Engineer: The target is the glycine cleavage system H protein from Streptomycetaceae.

Target sequence: MSKIPTDLRYAMSHEWARSEADGTVTVGLSDHAQKDLGEIWFVDTRIGTVLAKGDIAGLVESVEAVLDVCAPIGGEVIAVNGVLDDRPESINTDPYGAWIFKLKPSNRAELDELLDAAGYRAAVYG

Starting binder: MKIYKPKSKAIDKYLEENPGADLKFSEEEKKEYKKLRKEAKEEYDKIFPDKKSKEYWVSLRDKLLELKAKLKEKEFKKYLKKKR

Backbone model:
Amino acid sequence: MSKIPTDLRYAMSHEWARSEADGTVTVGLSDHAQKDLGEIWFVDTRIGTVLAKGDIAGLVESVEAVLDVCAPIGGEVIAVNGVLDDRPESINTDPYGAWIFKLKPSNRAELDELLDAAGYRAAVYG
Amino acid sequence: MKIYKPKSKAIDKYLEENPGADLKFSEEEKKEYKKLRKEAKEEYDKIFPDKKSKEYWVSLRDKLLELKAKLKEKEFKKYLKKKR
């Protein structure tokens, strides 16, 4: 079964969101998503753009598939994880450490619209 | 969920008629894809310099799926030759 940390929020599109002490939000892909996608070979992220909740923020690509990575909340993409340019498979081995991008939120209340771990587990396995 | 996979009517029809067939990328085709993908992205970025636009990302995804479909059809033809 997939690991689902209890300290994160989750979108139905399988992004996890971590609220940071500085008010930014860190975003990655869940363990479920990386297992479904397979071995990840490329990550391309849309930096420097203000996105609405659900907008495409980038692409994560395995050899046989492409995943749209969407903004779990609205905000400006202020950072991308440069490690993924060289080691995109970090998402497979450490999905909750291998963050993809960071947002400066437009409206932090949108975090409350995301699933907690129990809700996400029910959505994936229910 | 927005996971996209390449589609081919010829391969889909073959798999319907031959349910035991298993078409996977070979290790050589994975290497070829990585090379072609890097080249395609470099050329694509010259044509579409505005990476902030949604259009860039949607069309890039479509281009990458097209590349995967072409490679998969190439492997399918090799698979058919081996079956003979």

How does this design sit?

Analyst: Its N-terminal loop runs along a target strand, with backbone hydrogen bonds from K2 and Y4 to the target's D68 and V66. Helix 2 covers the target's W41 and F42 and reaches its acidic D44 and E61, while helix 3 lies across its L59 and V66. All structures and binding changes here are computed, not measured in a lab.

Engineer: The first round is L65N, in the binder's helix 3, where leucine rests on the target's V66. What happens?

Analyst: The modelled interface deteriorates. Asparagine only grazes V66, and a polar amide is probably a poor partner for that greasy side chain. The starting design remains the current lead.

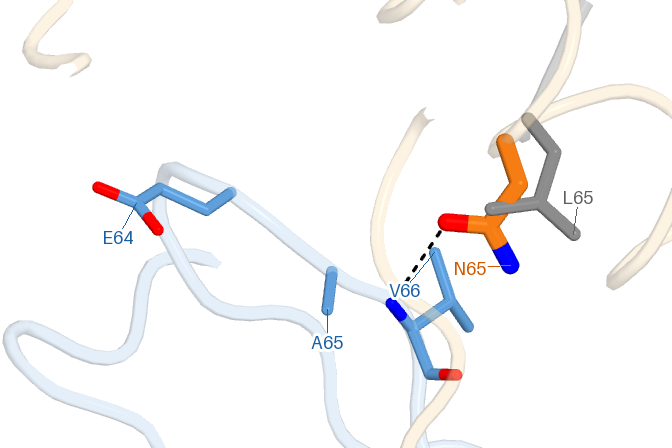
L65N beside the target's E64, A65 and V66, with the old side chain gray, the new one orange and target residues blue. In every panel, a dashed line is a polar contact in that particular model; only those that persist from model to model count as bonds in the text.

Engineer: What about R37Q, K54N and R61Q together? In helix 2, R37 touches the target's F42 and forms salt bridges with D44 and E61. In helix 3, K54 brushes the target's R46 and I56, while R61 lies on its L59 and V66 and pairs with D68.

Analyst: Predicted binding is reduced, so the set is dropped. Q37, N54 and Q61 hydrogen-bond to the target's E61, R46 and D68 respectively, but the arginines' salt bridges are gone. Neutral amides probably suit this acidic surface less well, though no single mutation can be blamed.

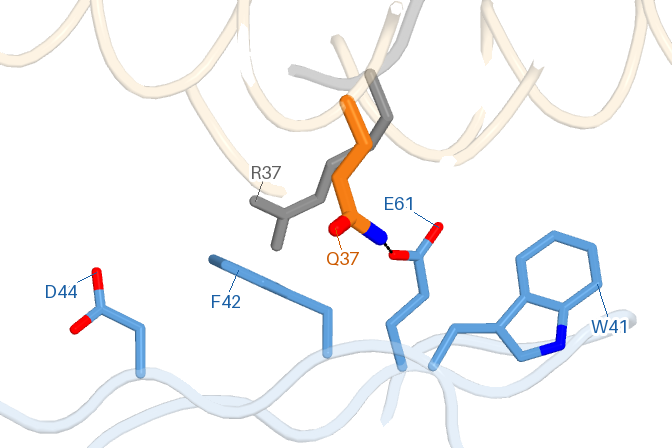
R37Q with the target's W41, F42, D44 and E61.

Engineer: Next is K52P, in the loop before helix 3. The lysine touches the target's G48 and has a backbone hydrogen bond to R46.

Analyst: This is predicted to boost binding, and it becomes the current lead. Proline rests against the target's R46 without that hydrogen bond, and the binder's F25 and Y33 gain contact with the target's W41 and F42. Proline restricts the backbone, so it may hold the loop in a favorable shape.

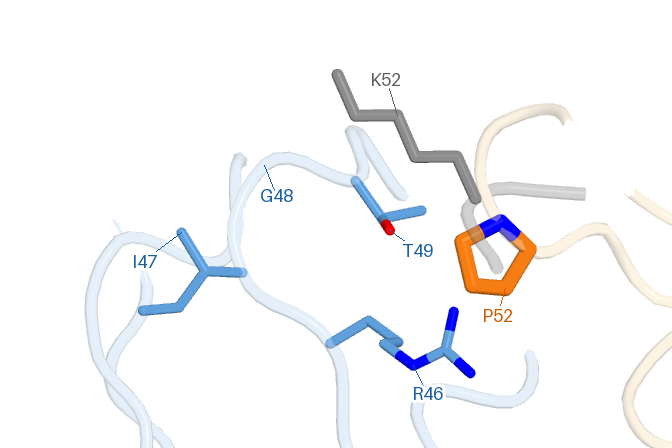
K52P with the target's R46, I47, G48 and T49.

Engineer: And I3M? This N-terminal isoleucine sits against the target's D36 and L37.

Analyst: Predicted binding is essentially unchanged, so I3 stays. Methionine keeps both neighbors and also reaches the target's A65. An extra contact evidently need not bring a gain.

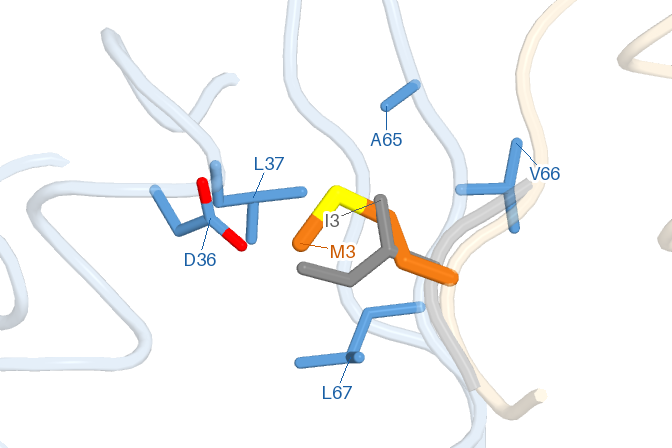
I3M with the target's D36, L37, A65, V66 and L67.

Engineer: How do W57S, V58F and L60W fare in helix 3? W57 spreads over the target's D44 to R46 and I56 to L59. V58 skims the target's I56, and L60 meets its L59.

Analyst: The combination is inferior by the score and is discarded. S57 touches only the target's I56, which F58 also contacts, while W60 stays on L59 and hydrogen-bonds to D44. Losing the broad ring at position 57 is the likeliest cause, although the mutations are not separated.

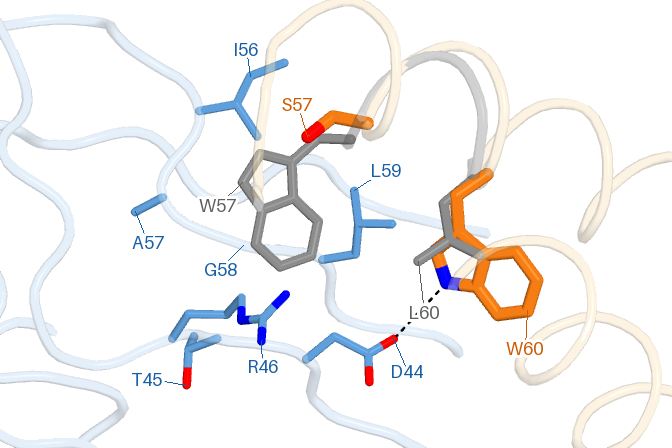
W57S and L60W with the target's D44 to R46 and I56 to L59.

Engineer: Staying in helix 3, what does Y56L do? The tyrosine hydrogen-bonds to the target's R46.

Analyst: It is predicted to be harmless, but offers no gain, so Y56 remains. Leucine makes no lasting contact with the target, which suggests that the hydrogen bond contributes little.

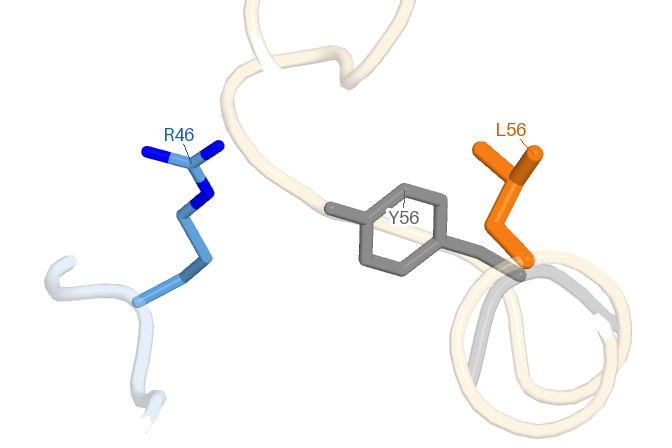
Y56L beside the target's R46.

Engineer: Now I3L, again replacing the isoleucine against the target's D36 and L37.

Analyst: The modelled interface holds about level, and the current lead stands. Leucine keeps the target's L37 and trades D36 for A65 and L67. Taken with methionine, this suggests the site accepts several hydrophobic shapes.

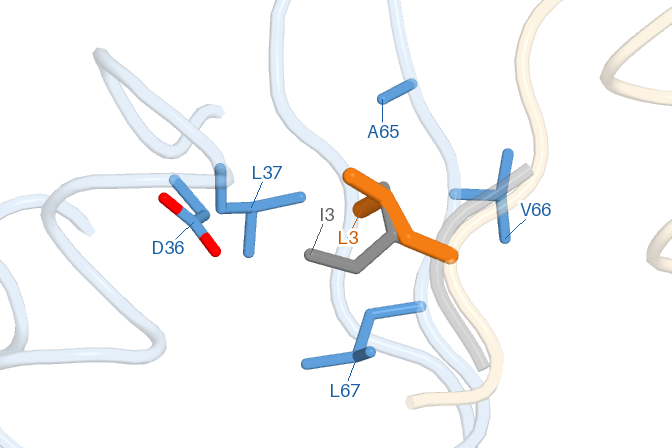
I3L with the target's D36, L37, A65, V66 and L67.

Engineer: The next round combines D45Y, P52D and K68H. D45 in helix 2 forms a salt bridge with the target's R46, which P52 also touches. K68 in helix 3 pairs with the target's E61 and hydrogen-bonds to the backbone of S62 and V63.

Analyst: Together they are predicted to diminish binding, and none is kept. Y45 has no stable partner. D52 touches the target's T49 and makes a backbone hydrogen bond to R46, while H68 has only a hydrogen bond to E61. Histidine is shorter than lysine and mostly neutral, so it may fit this spot poorly, but losing the proline or the D45 salt bridge could also matter.

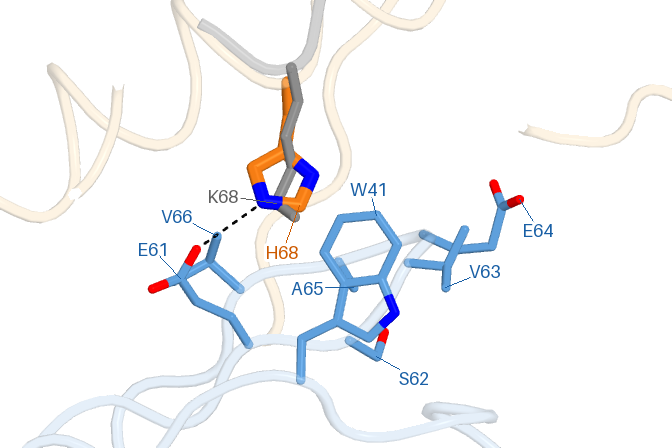
K68H with the target's W41 and E61 to V66.

Engineer: What about R61Y alone? The arginine lies over the target's L59 and V66 and forms a salt bridge with D68.

Analyst: The modelled interface deteriorates sharply, so R61 stays. Tyrosine still covers L59 and V66 but loses the link to D68. That points to the positive charge as important, consistent with the earlier set containing R61Q.

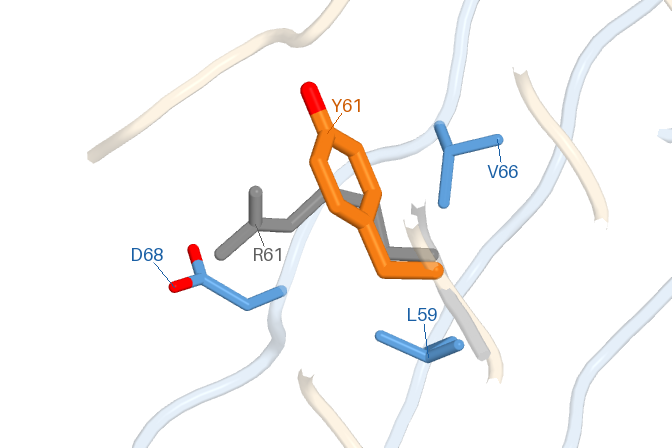
R61Y with the target's L59, V66 and D68.

Engineer: Then K2R with L65F? K2 has a backbone hydrogen bond to the target's D68, and L65 rests on its V66.

Analyst: The pair is predicted to be harmful and is set aside. R2 preserves the backbone bond, whereas F65 has no steady hold on the target. Position 65 is the likelier culprit, since asparagine also loosened the contact with V66. Leucine's shape may matter as well as its hydrophobicity.

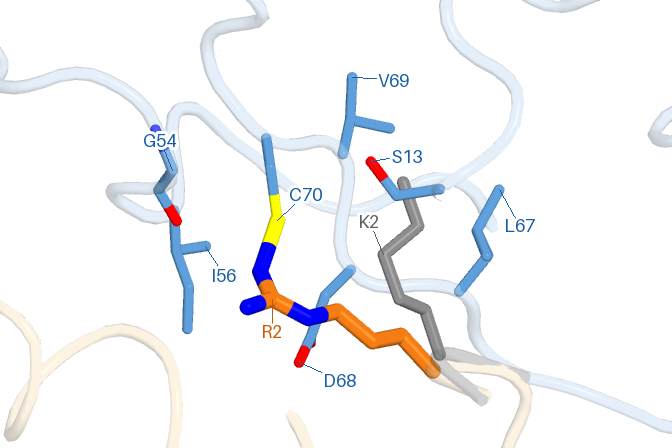
K2R with nearby target residues including L67, D68 and V69.

Engineer: How about K30W and E75A? K30 in helix 2 leans on the target's W41, while E75 in helix 3 has no persistent target contact.

Analyst: The modelled interface improves, making this the current lead. W30 touches the target's W41 and V63, and A75 remains out of contact. The ring could cover that hydrophobic patch better, or alanine could favor the helix and remove negative charge near an acidic target. This round cannot tell which.

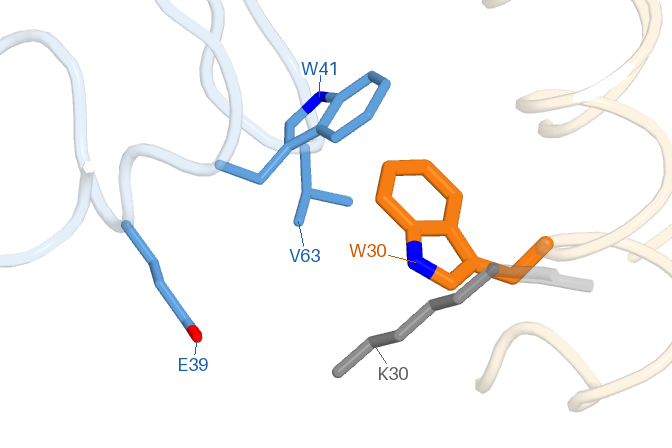
K30W with the target's E39, W41 and V63.

Engineer: Next, K34R in helix 2, where the lysine touches the target's W41.

Analyst: Predicted binding barely moves, and K34 is retained. Arginine contacts the target's F42 instead. Either long, positive side chain seems able to lie against these rings.

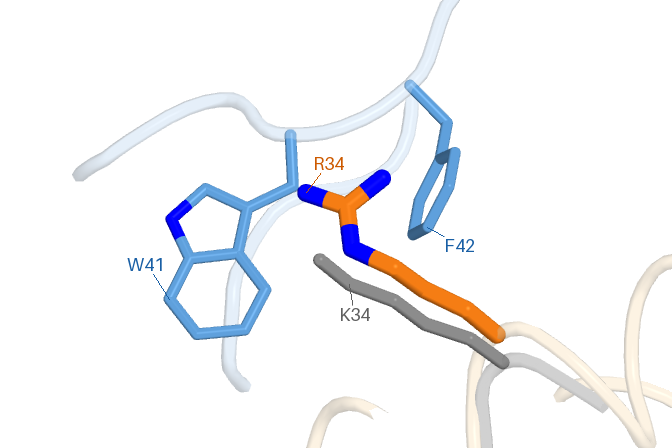
K34R with the target's W41 and F42.

Engineer: What of Y4Q, D45N and V58E? Y4 bonds backbone to backbone with the target's V66, D45 pairs with its R46, and V58 lightly touches its I56.

Analyst: That design is inferior by the score, so the current lead holds. Q4 keeps the backbone bond, N45 makes a hydrogen bond to the target's R46 in place of the salt bridge, and E58 still skims I56. The lost charge pair or the added glutamate may be costly, but the contacts do not settle it.

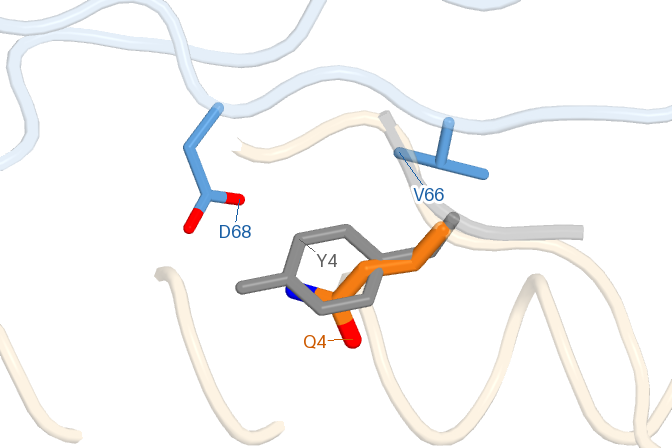
Y4Q with the target's V66 and D68.

Engineer: Now M1F, K41L and L60V. M1 sits on the target's H14, and L60 on its L59. K41 in helix 2 forms a salt bridge with the target's D44 but is also near the positive R46.

Analyst: Predicted binding is about the same, and the set is not adopted. F1 and V60 keep their partners, while L41 just brushes the target's D44. Losing an attraction and a repulsion together may roughly cancel.

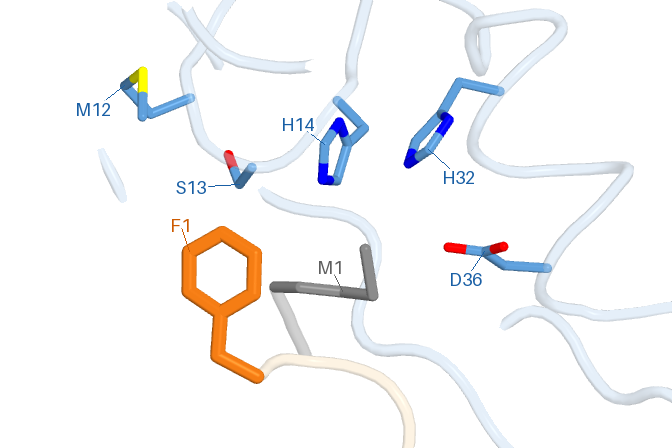
M1F with the target's M12, S13, H14, H32 and D36.

Engineer: And Y33F with L60F? Y33 in helix 2 touches the target's W41 and E61 and hydrogen-bonds to the latter, while L60 meets its L59.

Analyst: These are predicted to be harmless, without displacing the current lead. F33 has only light contact with the target's F42 and E61, and F60 stays on L59. The tyrosine's hydroxyl appears dispensable, and position 60 seems tolerant of size.

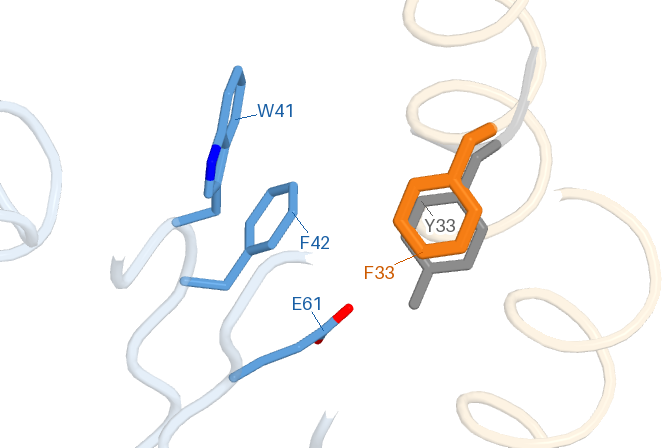
Y33F with the target's W41, F42 and E61.

Engineer: How do K2R, W30K and K41I fare? K2 touches the target's D68 and bonds to its backbone, W30 covers its W41 and V63, and K41 pairs with its D44 close to R46.

Analyst: Predicted binding is improved, and this becomes the current lead. R2 keeps the contacts with the target's D68, K30 touches only W41, and I41 grazes D44 and R46. The binder's Y56 and K68 gain contact with the target's R46 and E64, although R37 loses its salt bridge to D44. Relieving repulsion from R46 may help, but the set with K41L did that without a gain, so the cause is unclear. Tryptophan at position 30 is evidently not required.

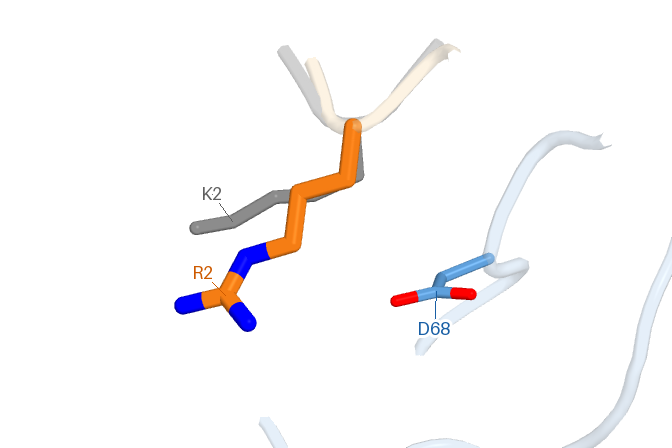
K2R beside the target's D68.

Engineer: Which design comes out best overall?

Analyst: That last one, carrying K2R, K41I, K52P and E75A. It is far superior to the start by the score, and its interface is predicted with confidence. Of those mutations, only K52P was tried alone.

Final binder: MRIYKPKSKAIDKYLEENPGADLKFSEEEKKEYKKLRKEAIEEYDKIFPDKPSKEYWVSLRDKLLELKAKLKEKAFKKYLKKKR

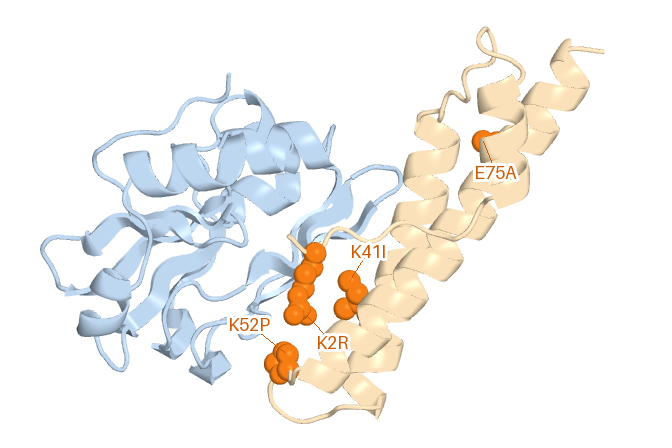
The final complex, with the target pale blue, the binder pale orange and side chains that differ from the start as orange spheres.

Engineer: So what does this target want from a binder?

Analyst: The predictions favor positive side chains that reach its acidic residues, anchored by hydrophobic contact. The clearest case is the binder's R61, which crosses the target's L59 and V66 to meet D68. They also favor leucine at binder position 65, against the target's V66, and proline at 52, beside its R46.

On evidence from combined mutations only, they favor keeping the broad ring of the binder's W57, its R37 and K68 at the target's E61, and its D45 opposite the target's R46. Binder positions 2 and 4 hold the target strand through their backbones, positions 3 and 60 accept several hydrophobic side chains, and the hydroxyls of Y33 and Y56 look optional.

The changes to avoid are those predicted to reduce binding: neutralizing position 61, putting an amide or probably a bulky ring at 65, and, less certainly, shrinking 57 or removing the charges at 37, 45 and 68.